# Mutating a nanobody against a protein tyrosine phosphatase

Target, a protein tyrosine phosphatase: MNSAFRVLMVCTGNICRSPFAERLLHREFDYLAPGEFSVSSAGTHAVDGSPVQPEVLRLAAKRGIDMEGFTARSLEPSMIQEADLVLVMDRGHRRDVVMKAPKALRKTFTLREFARILPGVPPERSAAPAGRWHSLSALAPRYRNTPIGSAADDDVVDPVARSMKVYEQMDAQIISAIVSIVNWEARSG

Starting nanobody (both chains numbered sequentially): QVQLVESGGGLVQAGGSLRLSCAASGADISDYTMTWFRQAPGKEREFVAAVNPFEGEITYLPSVKGRFTISRDNAKNTVYLQMSSLKPEDTAVYYCGGTTGLVPRIAGSYQYWGQGTQVTVSS

Backbone model:
């Protein structure tokens, strides 16, 4: 009956960053408010059906997340249109999303930018979670700002074809952002 | 099969101290964020303190910070809550919990709970 708030995660191949972010956020939202959220992912240059990278499976297992059976899918304009919030892994992905769906600009953020601005956005404590997040999505563009270092500080590193150390950097960047997002909702209830 | 068993509760005068223990079996506590919650009569469970499994980061409920200390002993597979400067407001059943969730204060994320140990602080 209640419509879930829909989050779309976007990276390039849908085999590393966005599947990891999708499954982490989905799990944390289910712990906090079952049935109120739906998290999915796609890739700007995905090969449909491609499996998640083994290094990501290792990181997910360490955090208790089962990713078996996940397969990549290409980003389509309909996916963007159906999402209430689009969280991309880097600024290039933001450009790609807006090129496919120009009306999505106001609901599209890099994951790390969104996580950085959230502490400054007052929660609407009286609303149910899905309603609160619809209000947040409408207000969030007003809180965009430049990171203290450089614009690149809002990017999640692309670990594909890189060492395990880069995968661990991706893990840390995504976890920090997900914790910020989940904390904002947890403090609102 | 994971089991958590709390002990160390009891009656104590205000200003006193108690040490709670949570003995775990069936899992290595080093794999989990280990947490103490408490529940006073007629109230919801309240987060008290957590120690995460990685760098041992510790979080406290603000009202107990400075008075309570959470710690773990991996050799004994046991988590402790050292409580000092106890107040009547600390009276509650204290529960130990274990989670792999990212945000320890979210009670819905806990896979394992103990049965609780009563702490009563008299004035």
């Amino acid at each position: 009956m209640n419509s879930a708030f829909r989050v779309l995660m976007v990276c390039t191949g849908n085999i590393c960053r966005s599947p990891f972010a999708e499954r982490l956020l989905h799990r944390e939202f289910d712990y906090l408010a079952p049935g109120e959220f739906s998290v999915s992912s796609a890739g700007t240059h995905a090969v449909d059906g491609s499996p998640v990278q083994p290094e990501v499976l290792r990181l997910a297992a360490k955090r208790g997340i089962d990713m078996e059976g996940f397969t990549a899918r290409s980003l389509e304009p309909s996916m963007i249109q159906e999402a209430d919030l689009v969280l991309v892994m880097d600024r290039g992905h933001r450009r790609d999303v807006v090129m496919k769906a120009p009306k999505a600009l106001r609901k599209t953020f890099t994951l790390r930018e969104f996580a950085r601005i959230l502490p400054g956005v007052p929660p609407e404590r009286s609303a149910a979670p899905a309603g609160r997040w619809h209000s947040l999505s409408a207000l969030a563009p007003r809180y965009r700002n430049t990171p203290i270092g450089s614009a690149a500080d809002d990017d999640v590193v692309d670990p594909v074809a890189r060492s395990m150390k880069v995968y661990e950097q991706m893990d840390a960047q995504i976890i920090s952002a997900i914790v910020s997002i989940v904390n904002w909702e947890a403090r609102s209830g | 099969q994971v089991q958590l068993v709390e002990s160390g509760g009891g009656l104590v005068q205000a200003g006193g101290s108690l040490r709670l223990s949570c003995a775990a079996s069936g899992a290595d506590i080093s794999d989990y964020t280990m947490t103490w919650f408490r529940q006073a009569p007629g109230k919801e469970r309240e987060f008290v303190a957590a120690v995460n499994p990685f760098e041992g980061e510790i979080t406290y409920l603000p009202s107990v910070k400075g008075r309570f200390t959470i710690s773990r002993d991996n050799a004994k597979n046991t988590v402790y809550l050292q409580m000092s400067s106890l107040k009547p407001e600390d009276t509650a059943v204290y529960y130990c919990g274990g989670t792999t969730g990212l945000v320890p204060r979210i009670a819905g994320s806990y896979q394992y709970w103990g049965q609780g140990t009563q702490v009563t602080v008299s004035s």

All structures and binding effects here come from computation, not measurement.

## Step 1: G101P

In CDR3, G101 grazes target R27, E28 and Y31. What does proline do here?

Prediction: Computed binding drops sharply, with no reliable pose. Proline may restrict a backbone shape the loop needs.

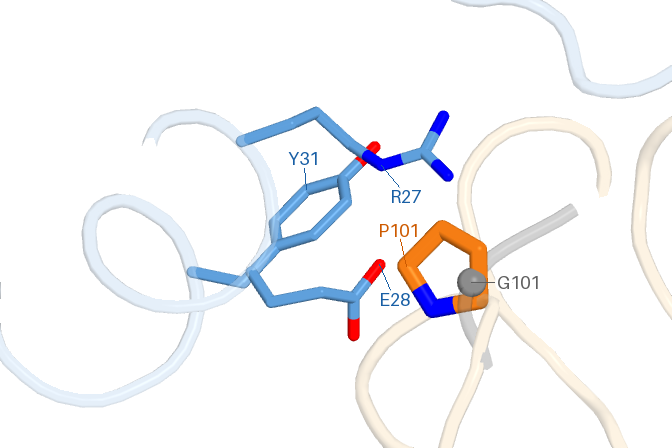
G101P beside R27, E28 and Y31, with old side chains gray, new ones orange and target residues blue. Dashes in these pictures mark polar contacts in a single prediction; the text goes by what most predictions agree on, which may be fewer bonds.

## Step 2: L102P/V103F/R105Q

In CDR3, L102 rests against target E28, I175, I178 and V179, its backbone hydrogen-bonding to E28. V103 touches target V182 and N183, and R105 hydrogen-bonds to N183. How does replacing them fare?

Prediction: The calculation strongly disfavors it, and placement becomes uncertain. Proline lacks a backbone NH, which could matter at 102, but no mutation is isolated.

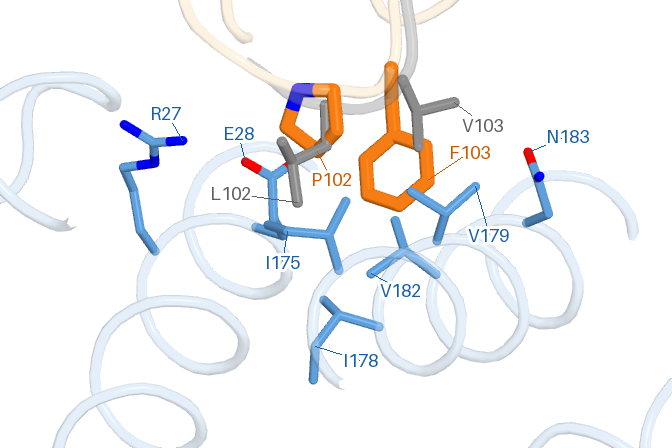
L102P/V103F laid onto the earlier pose, near E28, I175, V179 and V182.

## Step 3: V103P/G108D/S109E

V103 meets target V182 and N183, while G108 brushes target Y31 and S109 lies against it. What follows from proline and two acids?

Prediction: Predicted affinity falls steeply, without a dependable pose. Loop strain or the added charge could be responsible.

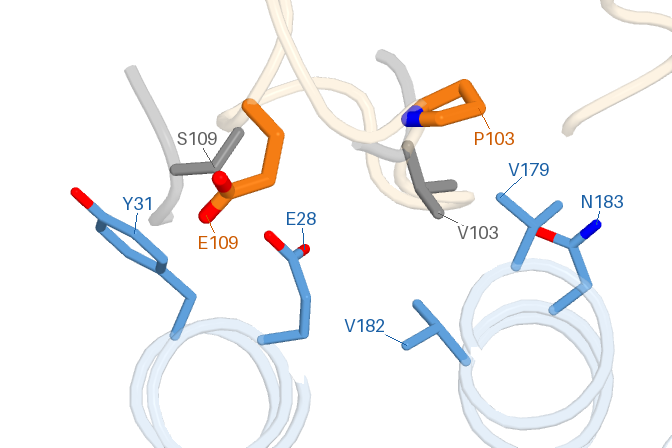
V103P/S109E with Y31, V182 and N183.

## Step 4: F54V

In CDR2, F54 leans on target K62. What happens with a smaller hydrophobic side chain?

Prediction: Computed binding goes up, making this the running best. The pose shifts, and V54 meets target A172. Binder D31 gains target K62 and R63, and binder N52 reaches target V179, while R105 loses its hydrogen bond and its proximity to the like-charged target R187. Less bulk probably permits this reseating.

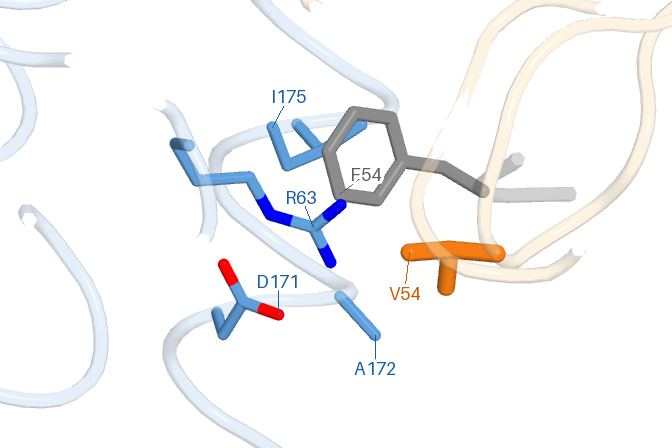
F54V near R63, A172 and I175, with the old binder laid onto the new pose.

## Step 5: P53I/T100E

P53 in CDR2 skims target R63 and I175. T100 in CDR3 hydrogen-bonds to target R27 and touches R63. How do isoleucine and glutamate compare?

Prediction: They are predicted to destabilize the complex greatly, leaving no trustworthy pose. Glutamate complements arginine in charge but may be too long, or CDR2 may need its proline.

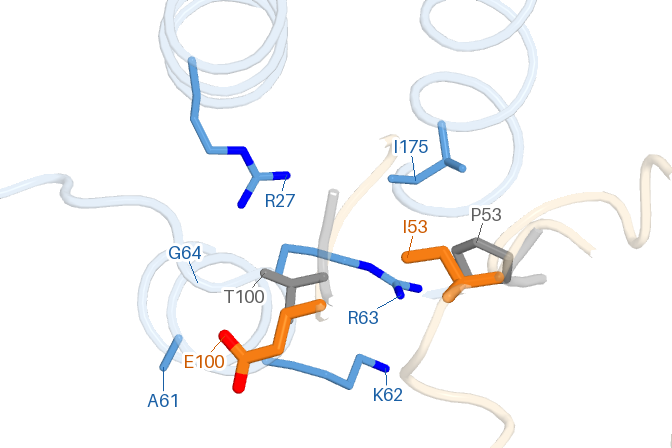
P53I/T100E laid onto the earlier pose, near R27, R63 and I175.

## Step 6: N52R/V54T/L102A

N52 touches target V179, V54 touches target A172, and L102 nestles among target L24, E28, I178 and V179. What is this trio's effect?

Prediction: Computed binding plunges, and the pose is unresolved. Each mutation plausibly weakens hydrophobic contact, by adding charge, adding polarity or removing bulk.

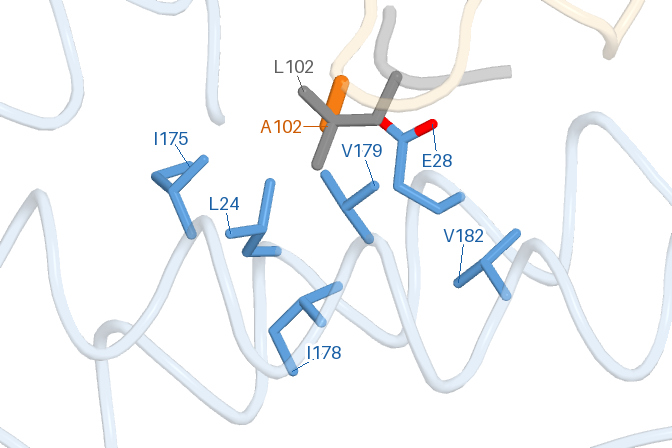
L102A amid L24, E28, I178 and V179.

## Step 7: G101S

G101 only just reaches target R27, E28 and Y31. What does serine change?

Prediction: It is heavily disfavored by the calculation. Yet S101 hydrogen-bonds to target E28 and contacts Y31, and V54 gains target I175. These contacts do not explain the loss.

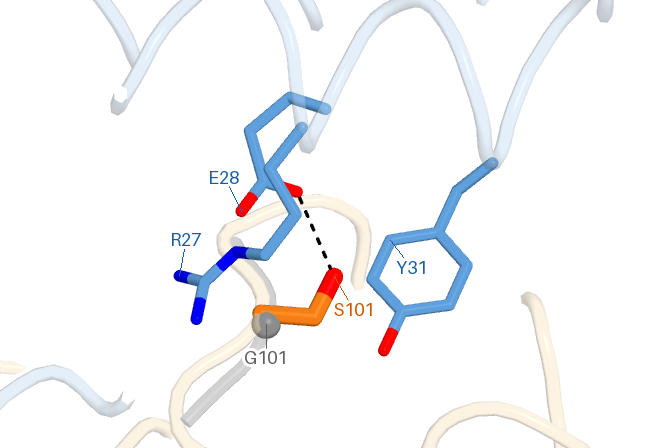
G101S beside R27, E28 and Y31.

## Step 8: D31Y/E55D/E57T

In CDR1, D31 forms a salt bridge with target K62 and a backbone hydrogen bond to R63. In CDR2, E55 and E57 hydrogen-bond to target S176 and N183, respectively. How does exchanging these acids fare?

Prediction: Predicted affinity falls a long way, with no credible placement. Tyrosine cannot keep the salt bridge, and the shorter CDR2 side chains may miss their partners.

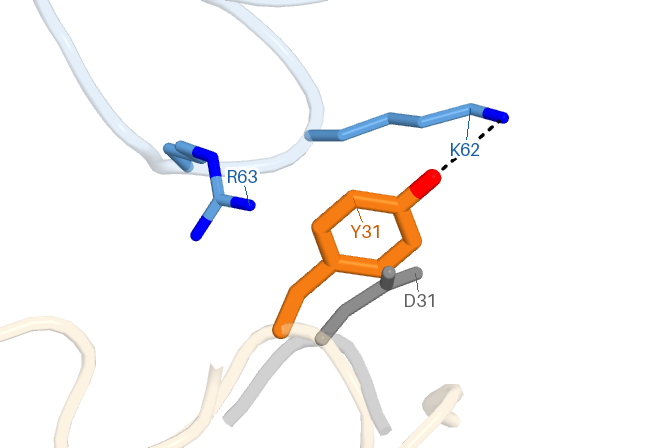
D31Y beside K62 and R63.

## Step 9: D31H/L102Y

D31 pairs with target K62, and L102 sits among target L24, E28, I178 and V179. What do aromatic rings do here?

Prediction: Computed binding goes far down, and no clear pose emerges. Tyrosine may overfill leucine's site, while histidine gives up the negative charge.

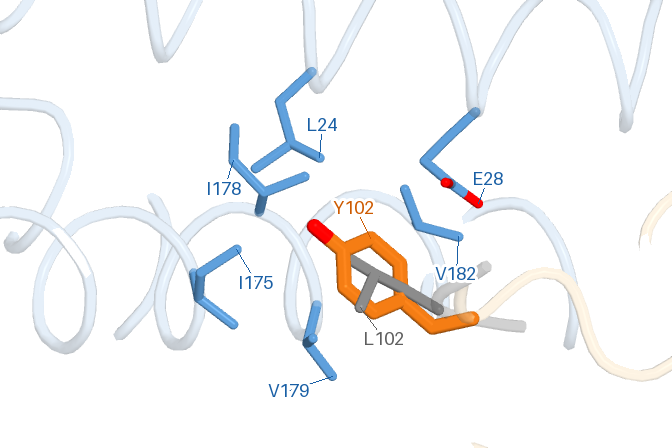
D31H/L102Y, showing position 102 amid L24, E28, I178 and V179.

## Step 10: N52L/E55G/G101S

N52 contacts target V179, E55 hydrogen-bonds to target S176, and G101 lightly meets target R27, E28 and Y31. How does this combination compare?

Prediction: Predicted affinity rises, and all three mutations join the running best. L52 stays against V179, G55 makes no lasting contact, and S101 again hydrogen-bonds to E28 and touches Y31. Since G101S alone is disfavored, the gain seems to depend on one or both CDR2 mutations. Leucine may suit the nonpolar V179 better than asparagine does.

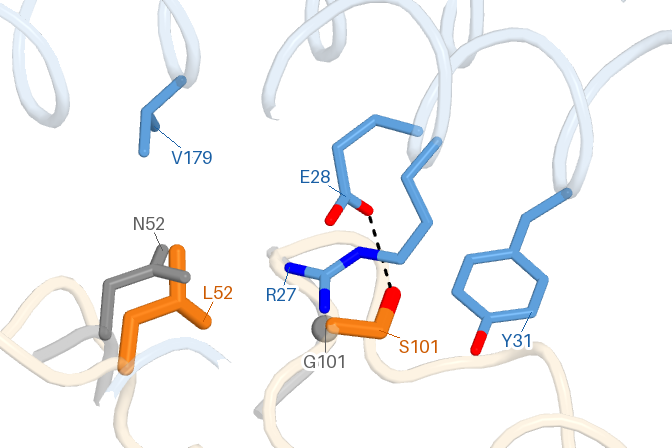
N52L/G101S with E28, Y31 and V179.

## Step 11: D31Y

Binder D31 now simply rests against target K62. What does tyrosine do alone?

Prediction: Computed binding goes down, although the new tyrosine hydrogen-bonds to K62 and touches both K62 and R63. An acid may suit this basic patch better.

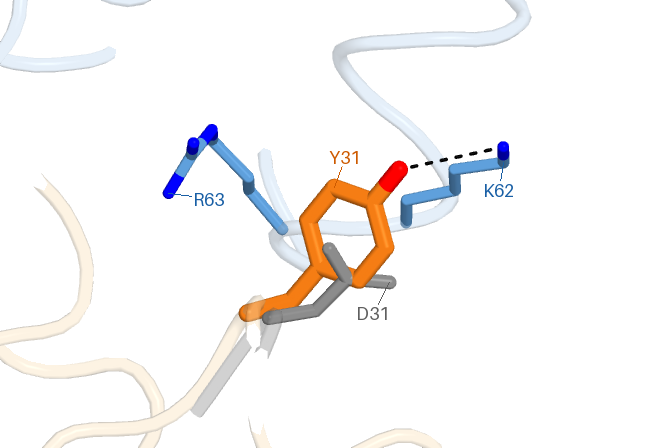
D31Y next to K62 and R63.

## Step 12: E57D/R105A

E57 hydrogen-bonds to target N183, while R105 grazes target L32 and A186. What comes of shortening both?

Prediction: The pair is predicted to destabilize the complex severely, and docking becomes unreliable. Aspartate may fall short of N183, though the loss of arginine could also matter.

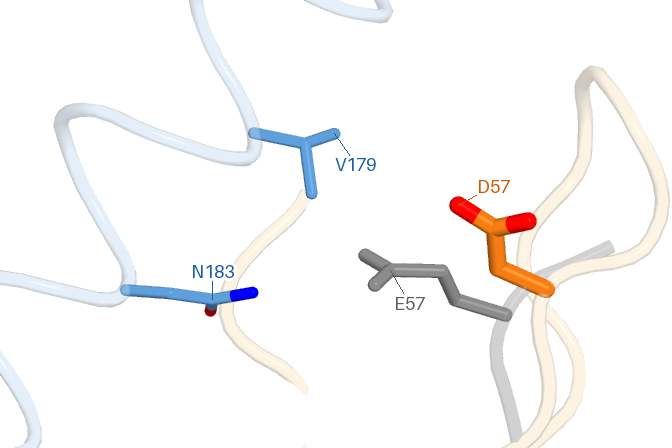
E57D near V179 and N183.

## Step 13: S101V/A107M

S101 hydrogen-bonds to target E28 and touches Y31, whereas A107, also in CDR3, has no persistent target contact. How do more hydrophobic residues fare?

Prediction: The calculation favors them, and both enter the running best. V101 gives up the hydrogen bond and lies against target R27 and Y31, while M107 still makes no regular contact. Nonpolar packing at 101 is a plausible cause, but methionine could contribute indirectly.

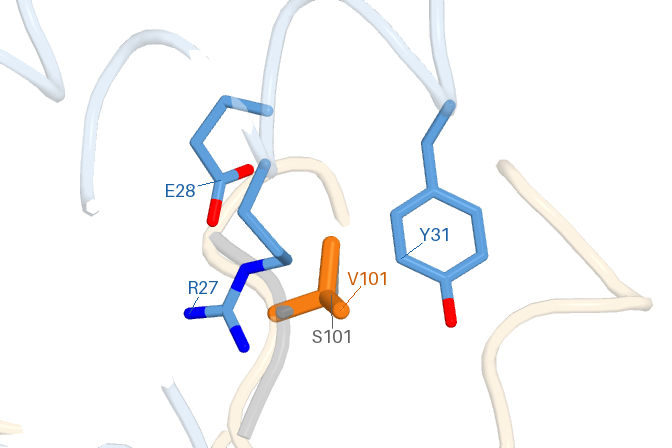
S101V beside R27, E28 and Y31.

## Step 14: S109D

S109 sits against target Y31. What does a negative charge do?

Prediction: Predicted affinity falls sharply. D109 still touches Y31, and R105 settles against target L32 and A186. However, E57 and T100 lose hydrogen bonds to target N183 and R63, respectively, and V101 leaves target R27. The charge may unsettle the wider interface.

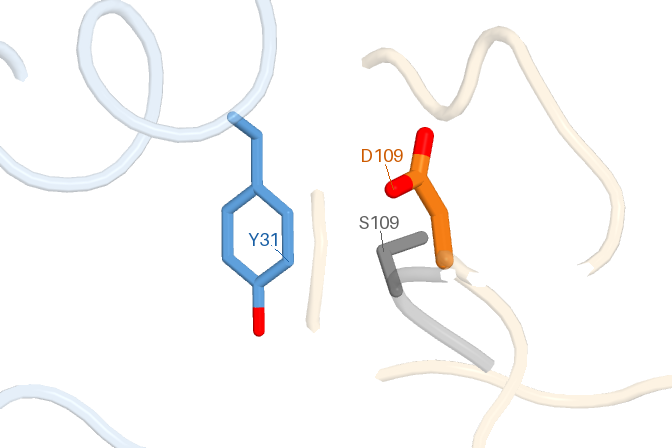
S109D against Y31.

## Step 15: S109V

What if that same serine against target Y31 becomes valine?

Prediction: Computed binding is essentially unchanged, so the running best keeps serine. V109 touches Y31, binder D31 regains its bonds to target K62 and R63, and binder I106 loses target L32. The position seems to tolerate small, uncharged residues.

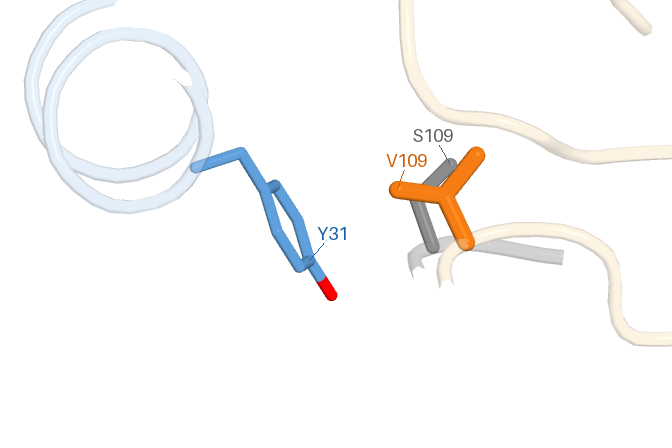
S109V against Y31.

## Step 16: V54Y

V54 lies against target A172 and I175. How does tyrosine compare?

Prediction: It is strongly disfavored by the calculation. Y54 hydrogen-bonds to target R63 and D171 and touches R63 and I175, and binder D31 forms its salt bridge, but the A172 contact disappears. Together with F54V, this suggests that an aromatic ring is too bulky here.

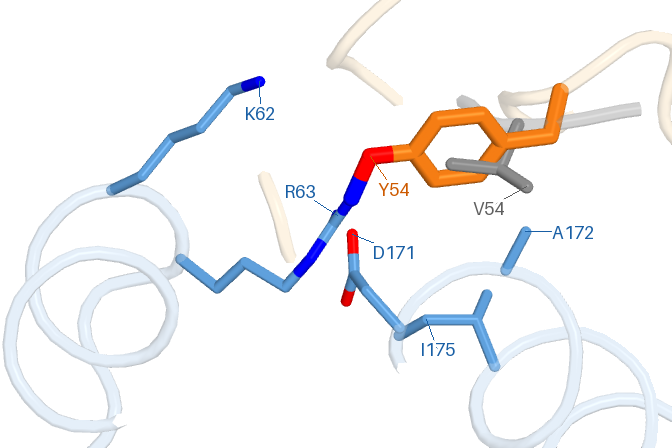
V54Y among R63, D171, A172 and I175.

## The overall best design

The best design, from step 13, carries N52L/F54V/E55G/G101V/A107M. Its predicted affinity is far above the starting nanobody's, and its interface is modelled with confidence.

Final nanobody: QVQLVESGGGLVQAGGSLRLSCAASGADISDYTMTWFRQAPGKEREFVAAVLPVGGEITYLPSVKGRFTISRDNAKNTVYLQMSSLKPEDTAVYYCGGTTVLVPRIMGSYQYWGQGTQVTVSS

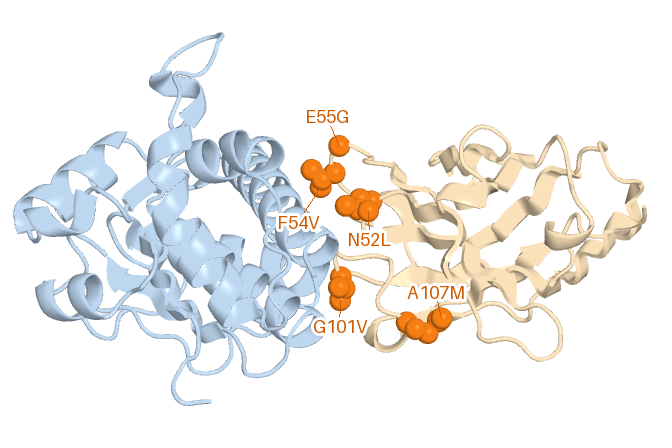
The final complex, with the target pale blue, the binder pale orange and side chains differing from the start as orange spheres.

## What this target wants from a binder

The predictions favor aliphatic side chains against the target's helices. Binder L102 sits among target L24, E28, I175 and V179, with a backbone hydrogen bond to E28. Around it, L52 covers target V179, V103 meets target V182, and a compact V54 fits target A172 and I175. Binder V101, I106 and a small, uncharged residue at 109 gather around target Y31.

The favored designs also keep polar partners: binder D31 beside target K62, T100 hydrogen-bonding to target R27 and R63, and E57 reaching target N183.

The calculation disfavors aromatics at binder 54, tyrosine at 31, proline at 101 and aspartate at 109, while serine at 101 depends on context. Replacing L102, V103, T100 or E57 also looks risky, though the evidence comes only from combined mutations. Extra hydrogen bonds alone do not reliably raise predicted affinity.